Interviewer: What surface does this minibinder cover on its target, a fungal FHA domain-containing protein?

The target sequence is: MADSGAEASRPRDDRKGREAEAYIDGPIEEDIDEDAPNFAPSGLLAAESNTVNGVALKYHEPPEARKPKSTWRMYCFKDGKEQEVLHLGAQSAYLLGRDRTVVDIPLDHESCSKQHAVLQFQQTITTNEFGDRKKRIGPFLIDLESSNGSYVNENEIPTSRYYQLRTGDTLTFGASTREYVLLDESAA

The starting binder is: DELARLDQAERDLDASFFAQANEAFAYYRRQAEAARRANPDLKPPPASPIYGPNGHFISPDLEKGLNAVIFGLYGEYKEQKAIIDELKEQARQ

A model of the two together, with the target as the first chain:
Amino acid sequence: MADSGAEASRPRDDRKGREAEAYIDGPIEEDIDEDAPNFAPSGLLAAESNTVNGVALKYHEPPEARKPKSTWRMYCFKDGKEQEVLHLGAQSAYLLGRDRTVVDIPLDHESCSKQHAVLQFQQTITTNEFGDRKKRIGPFLIDLESSNGSYVNENEIPTSRYYQLRTGDTLTFGASTREYVLLDESAA
Amino acid sequence: DELARLDQAERDLDASFFAQANEAFAYYRRQAEAARRANPDLKPPPASPIYGPNGHFISPDLEKGLNAVIFGLYGEYKEQKAIIDELKEQARQ
């Protein structure tokens, strides 16, 4: 884990609205007062606390996790035929994999791992060409040490590292022929 | 050279797909706004784990039209992309 304590020094939780990484009324008490020294496990509980339907999740969201403000969509194709459209607006992260009991986006191909990858919306700070600093919330893909890899535009991404996604990127997983095209509707 | 020309054609194809997809999004957003003004009682669809409150609300008919356009654009894009890939492979030989 990046010791992002320095960059996480700003308590960006709206206020009483609590935590910013969860949806609007998330269950975590993220408006923890930062004036106190924080030596707790930082709300990153043991794997047991990150459990869905009795299954421990391999993944914990970073402090920069945020729900998207843009209207991102993902269009799924298989062998040139349309399959489904996914609207990526309700959650800060989407788990992909074969284990339908815990994933948000099922990958129904035997080559895919049970918990294969995560599409994570997170805040970054960028500087434009005029020197202005802007906070942006954008999508990243992280492979969870899958057996057969995760791919962006036919190139395998490094496992366990966030790979920045852009509108128009095509995601594929394992040996599946399903293609997921990520589009930012708001770019119009 | 031939590979450089094909690389440029691929970038042009990518840009064309993105431009057309963006035009479709803008068109259907305008149609959805007009429909909401014409029917102020129109309610958004219920929130769901996938759609959520940030999902773009449009009527089911407009949603179907938008998705059909995007799927069609991507299908054409993939066909043209495959042709460019084949030509690049031939040029490497």
């Amino acid at each position: 884990m990046a010791d992002s304590g320095a960059e996480a020094s700003r308590p960006r939780d709206d206020r009483k609205g609590r935590e910013a990484e969860a949806y609007i009324d998330g269950p975590i008490e993220e408006d923890i007062d930062e004036d106190a020294p924080n030596f707790a496990p930082s709300g990153l509980l043991a794997a047991e606390s990150n459990t869905v339907n009795g299954v421990a999740l391999k993944y914990h969201e970073p402090p920069e996790a945020r729900k998207p403000k843009s209207t991102w969509r993902m269009y799924c194709f298989k062998d040139g035929k349309e399959q489904e459209v996914l609207h990526l607006g309700a959650q800060s992260a989407y788990l992909l994999g074969r284990d339908r009991t815990v994933v948000d986006i099922p990958l129904d191909h035997e080559s895919c791992s049970k918990q294969h990858a995560v599409l994570q919306f997170q805040q970054t700070i960028t500087t434009n060409e005029f020197g202005d600093r802007k906070k942006r919330i954008g999508p990243f893909l992280i492979d969870l040490e899958s057996s057969n890899g995760s791919y962006v535009n036919e190139n395998e991404i490094p496992t366990s590292r966030y790979y920045q996604l852009r509108t128009g990127d095509t995601l594929t997983f394992g040996a599946s022929t399903r293609e997921y095209v990520l589009l930012d509707e708001s770019a119009a | 050279d031939e590979l450089a020309r094909l690389d440029q054609a691929e970038r042009d194809l990518d840009a064309s797909f993105f431009a057309q997809a963006n035009e479709a999004f803008a068109y259907y957003r305008r149609q959805a706004e007009a429909a909401r003004r014409a029917n102020p009682d129109l309610k958004p669809p219920p929130a769901s784990p996938i759609y959520g409150p940030n999902g773009h609300f449009i009527s089911p008919d407009l949603e179907k039209g938008l998705n059909a356009v995007i799927f069609g654009l991507y299908g054409e894009y993939k066909e043209q992309k495959a042709i460019i890939d084949e030509l690049k492979e031939q040029a490497r030989q």

Designer: It covers a patch of strands, neighboring loops and a short terminal helix, where hydrophobic and charged side chains mingle. Two binder helices and a loop make the contacts. The structures are models, and every statement about binding is a prediction drawn from them, not a measurement.

Interviewer: Binder Glu63, on helix 2, forms a salt bridge with target Arg73 and a hydrogen bond with target His87. What does Glu63Asp do?

Designer: Predicted binding is about the same, so the parent sequence stays. The shorter aspartate keeps the salt bridge but loses the hydrogen bond, suggesting that bond is dispensable.

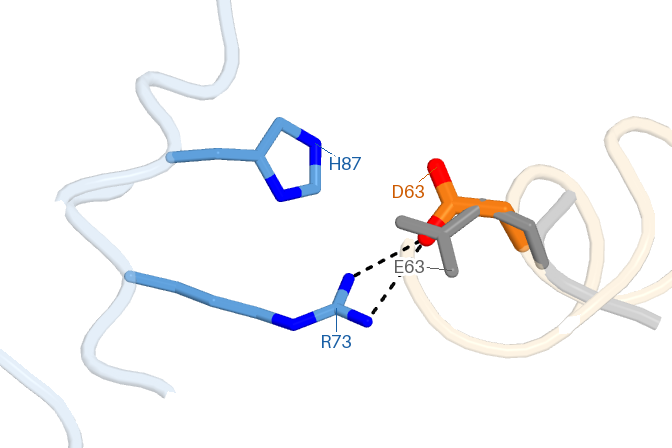
Glu63Asp beside target Arg73 and His87, with the old side chain gray, the new one orange and target residues blue. Throughout, dashed lines are the polar contacts of just the one model drawn; the description keeps to bonds found in a majority of the models.

Interviewer: Binder Phe71, also on helix 2, lies against target Tyr75, Phe77, Glu82 and Val85. How does Phe71Leu fare?

Designer: This mutant is predicted to bind far more weakly. Leucine touches target Phe77 and Lys81 but misses the other three partners. It probably lacks the reach this site needs.

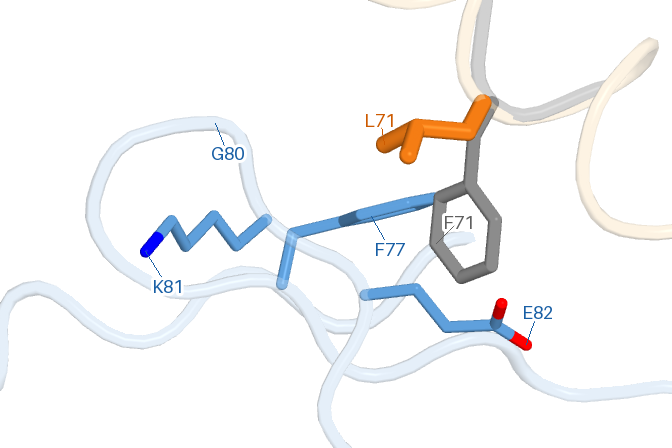
Phe71Leu with target Phe77, Lys81 and Glu82.

Interviewer: Binder Asp14, on helix 1, has no stable target contact. What about Asp14Lys?

Designer: It is predicted to bind more tightly and becomes the parent sequence. The binder shifts, and lysine hydrogen-bonds to target Asn153, Thr170 and the backbone of Gly168. Its long side chain likely brings a donor to oxygens that aspartate cannot use.

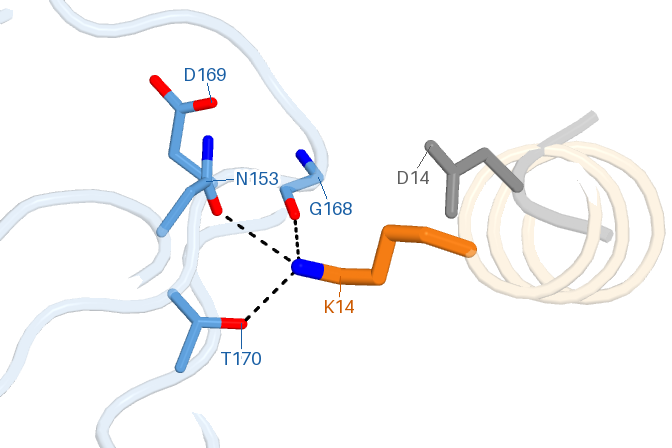
Asp14Lys with target Asn153, Gly168 and Thr170.

Interviewer: On the same helix, binder Glu10 sits near the like charge of target Glu154. What happens with Glu10Ile?

Designer: The prediction hardly moves, and Glu10 stays. Isoleucine removes the charge but finds no lasting contact, so the repulsion probably costs little.

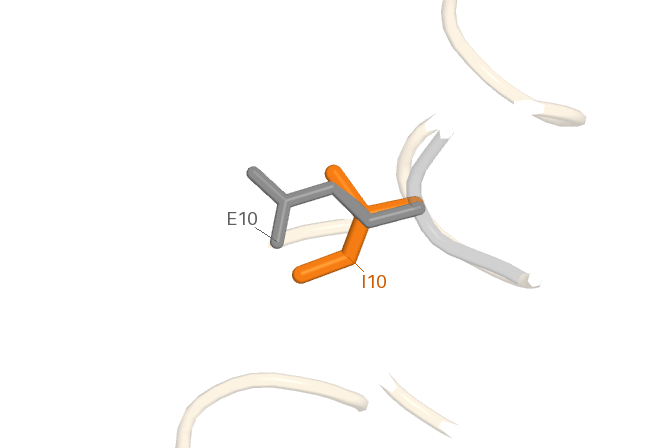
Glu10Ile, with no target residue close enough to draw.

Interviewer: Returning to binder Glu63, the partner of target Arg73 and His87, what does Glu63Tyr do?

Designer: The mutant is predicted to bind more weakly. Tyrosine rests against target His87 and hydrogen-bonds to it, but the salt bridge goes, as does the bond from binder Asn67 to target Arg73. Since aspartate is tolerated, negative charge seems to be what matters.

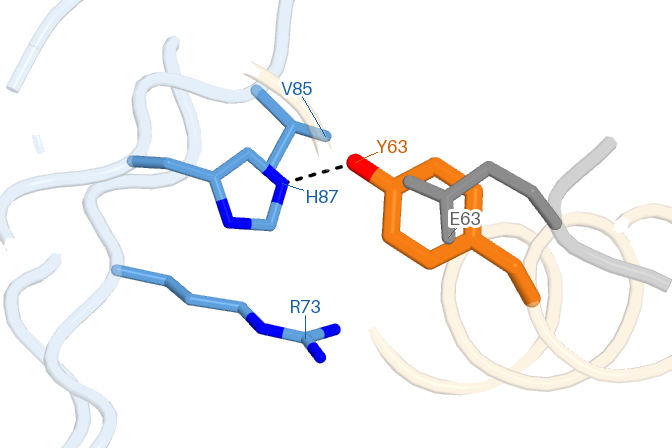
Glu63Tyr with target Arg73, Val85 and His87.

Interviewer: Binder Asn67, on helix 2, hydrogen-bonds to target Arg73 and Tyr75 and touches target Val85. How does Asn67Tyr compare?

Designer: It is predicted to bind more weakly than the parent sequence. Tyrosine contacts all three and hydrogen-bonds to target Arg73 and His87, but no longer to Tyr75. The binder shifts, so the bulky ring may be upsetting a closely fitted polar network.

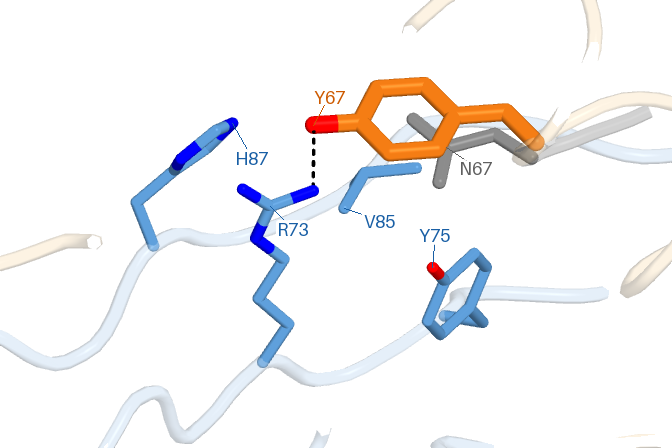
Asn67Tyr among target Arg73, Tyr75, Val85 and His87.

Interviewer: In the binder's loop, Ile50 leans on target His87. And Ile50Asn?

Designer: Predicted binding is essentially unchanged, and the replacement is not kept. Asparagine touches the same histidine, so this contact apparently does not require a hydrophobic side chain.

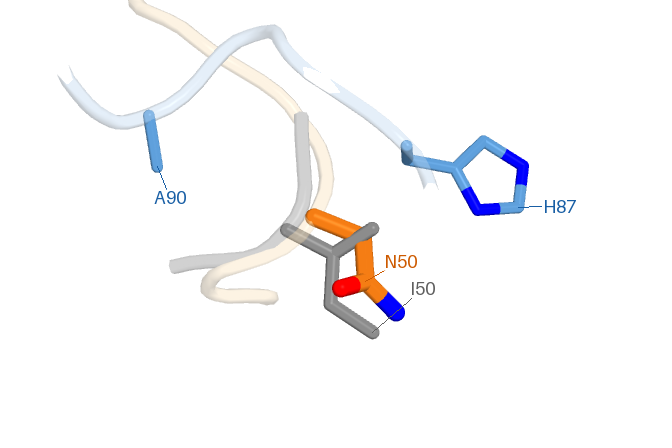
Ile50Asn near target His87 and Ala90.

Interviewer: Binder Phe25, on helix 1, rests on target Leu183 and Glu185. What comes of Phe25Val?

Designer: With valine, the design is predicted to bind much more weakly. It reaches only target Glu185, and in the shifted complex binder Phe17 also loses target Leu183. The large ring probably helps seat the helix over that leucine.

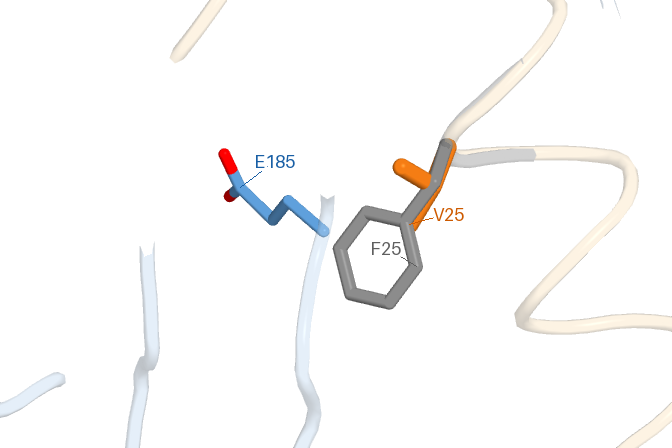
Phe25Val beside target Glu185.

Interviewer: Binder Asp7, early in helix 1, makes no consistent target contact. What about Asp7Lys?

Designer: There is no appreciable change in predicted binding, so Asp7 remains. This lysine finds no partner either, suggesting that the gain from binder Lys14 reflects its placement more than added positive charge.

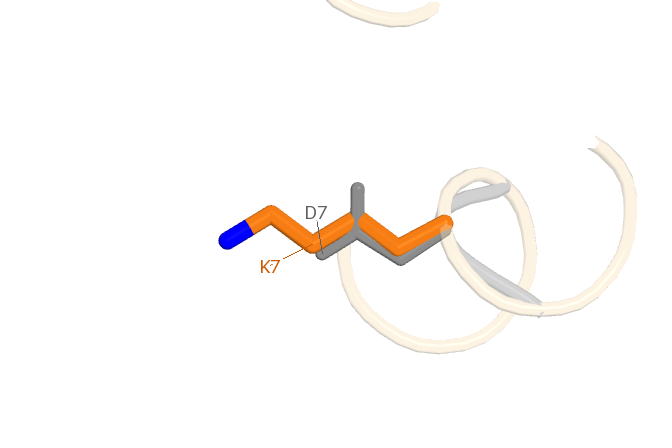
Asp7Lys, with no target residue near enough to show.

Interviewer: Binder Tyr74, on helix 2, lies against target Phe77 and Val181 and hydrogen-bonds to target Glu179. How does Tyr74Arg do?

Designer: It is predicted to bind far more weakly. Yet arginine keeps both packing partners, forms a salt bridge with target Glu179 and hydrogen-bonds to target Thr170. Those contacts don't explain the drop, though the binder shifts and helix 1 loses contacts with target Thr167 and Ala188, which may contribute.

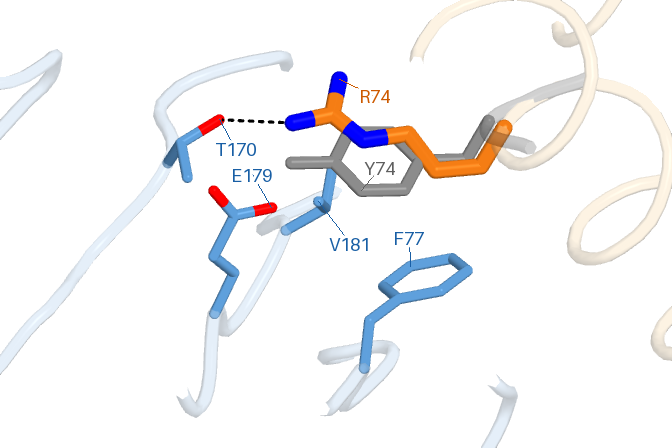
Tyr74Arg with target Phe77, Thr170, Glu179 and Val181.

Interviewer: Back at binder Phe71, which spans target Tyr75, Phe77, Glu82 and Val85, what does Phe71Arg give?

Designer: The mutant is predicted to bind about as tightly as the parent sequence, which keeps Phe71. Arginine lies along target Phe77 and Glu82 and forms a salt bridge with the latter. That pairing, unavailable to leucine, may offset the lost packing.

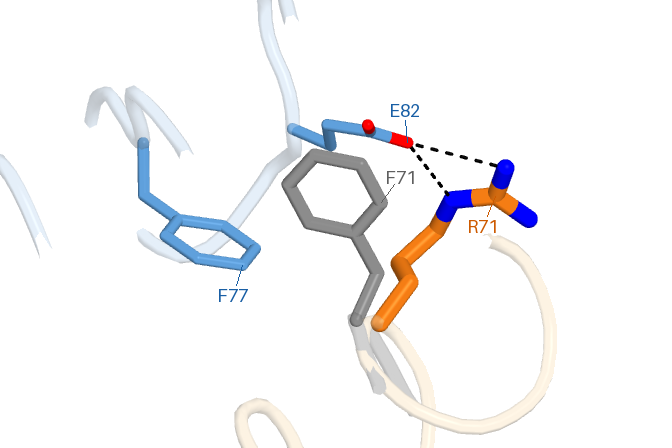
Phe71Arg beside target Phe77 and Glu82.

Interviewer: Binder Tyr51, in the loop, has no persistent target contact. What happens with Tyr51Leu?

Designer: Predicted binding stays level, and tyrosine is retained. Leucine only grazes target Thr71, probably too lightly to matter.

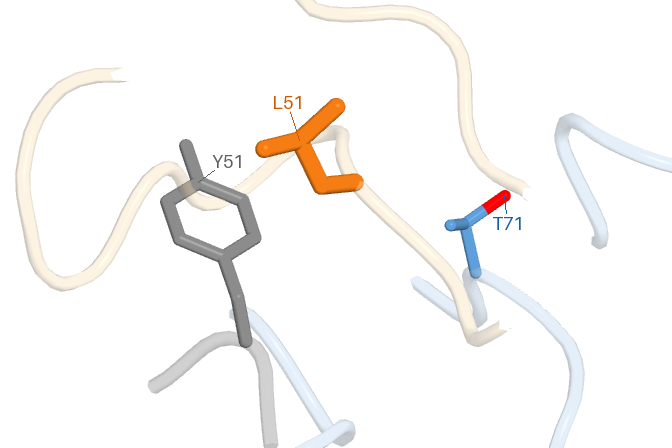
Tyr51Leu near target Thr71.

Interviewer: And Asn67Met, replacing the binder residue that hydrogen-bonds to target Arg73 and Tyr75?

Designer: This one is predicted to bind much more weakly. Methionine touches only target Val85 and makes neither bond. Tyrosine keeps one of them and suffers less, which supports the idea that both count.

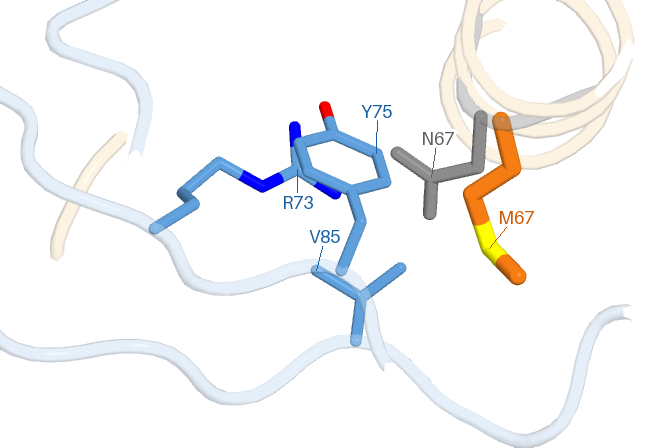
Asn67Met with target Arg73, Tyr75 and Val85.

Interviewer: Binder Phe18, on helix 1, touches target Thr167. How does Phe18Val fare?

Designer: The mutant is predicted to bind more tightly, so Val18 joins Lys14 in the parent sequence. Valine keeps the contact, while binder Ala21 now meets target Leu183 and binder Tyr74 gains a hydrogen bond to target Thr170. The smaller side chain may let the helices settle more snugly.

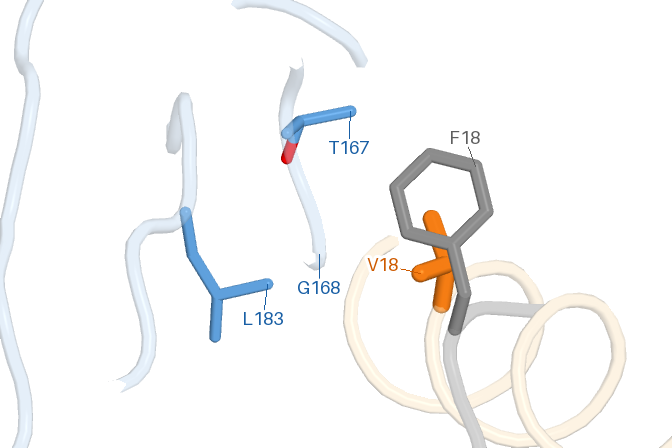
Phe18Val with target Thr167, Gly168 and Leu183.

Interviewer: In this parent sequence, loop residue His56 has no stable target contact. What does His56Tyr do?

Designer: It leaves predicted binding much the same and is not carried forward. Tyrosine lies against target Glu185 and hydrogen-bonds to it, but the contacts don't reveal why that brings no gain.

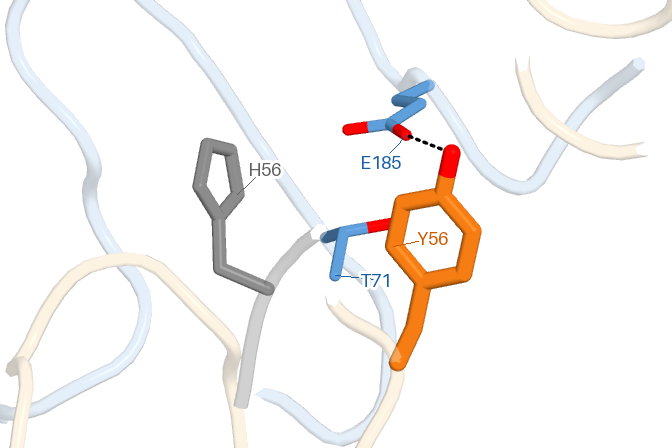
His56Tyr near target Thr71 and Glu185.

Interviewer: Which design ranks highest overall?

Designer: Asp14Lys/Phe18Val, which is predicted to bind far more tightly than the starting binder, with a confidently modeled interface.

Its sequence is: DELARLDQAERDLKASFVAQANEAFAYYRRQAEAARRANPDLKPPPASPIYGPNGHFISPDLEKGLNAVIFGLYGEYKEQKAIIDELKEQARQ

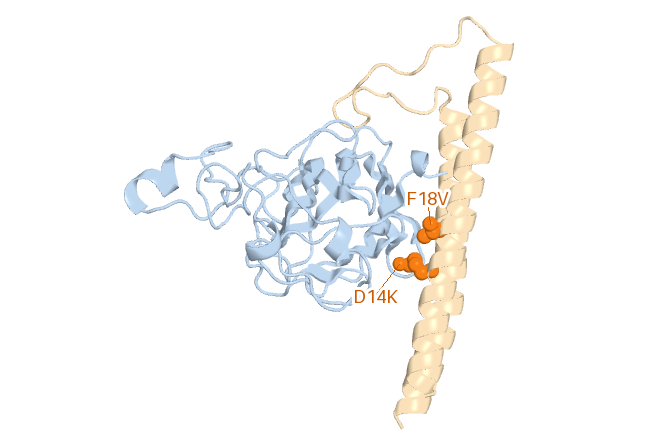
The whole complex, with the target pale blue, the binder pale orange and the Asp14Lys/Phe18Val side chains as orange spheres.

Interviewer: What does this target want from a binder?

Designer: On binder helix 2, the predictions favor an acidic residue at 63 facing target Arg73, asparagine at 67 bonding to target Arg73 and Tyr75, and tyrosine at 74 over target Phe77 and Val181. Position 71 suits phenylalanine or arginine, both of which reach target Glu82. On helix 1, they favor lysine at 14 for hydrogen bonding, compact valine at 18, and a large ring at 25 covering target Leu183. The replacements at binder positions 7, 10, 50, 51 and 56 make little difference.

The predictions argue against losing the charge at 63, giving up hydrogen bonds for bulk at 67, shrinking 25 or 71, and placing arginine at 74, even though it offers a salt bridge.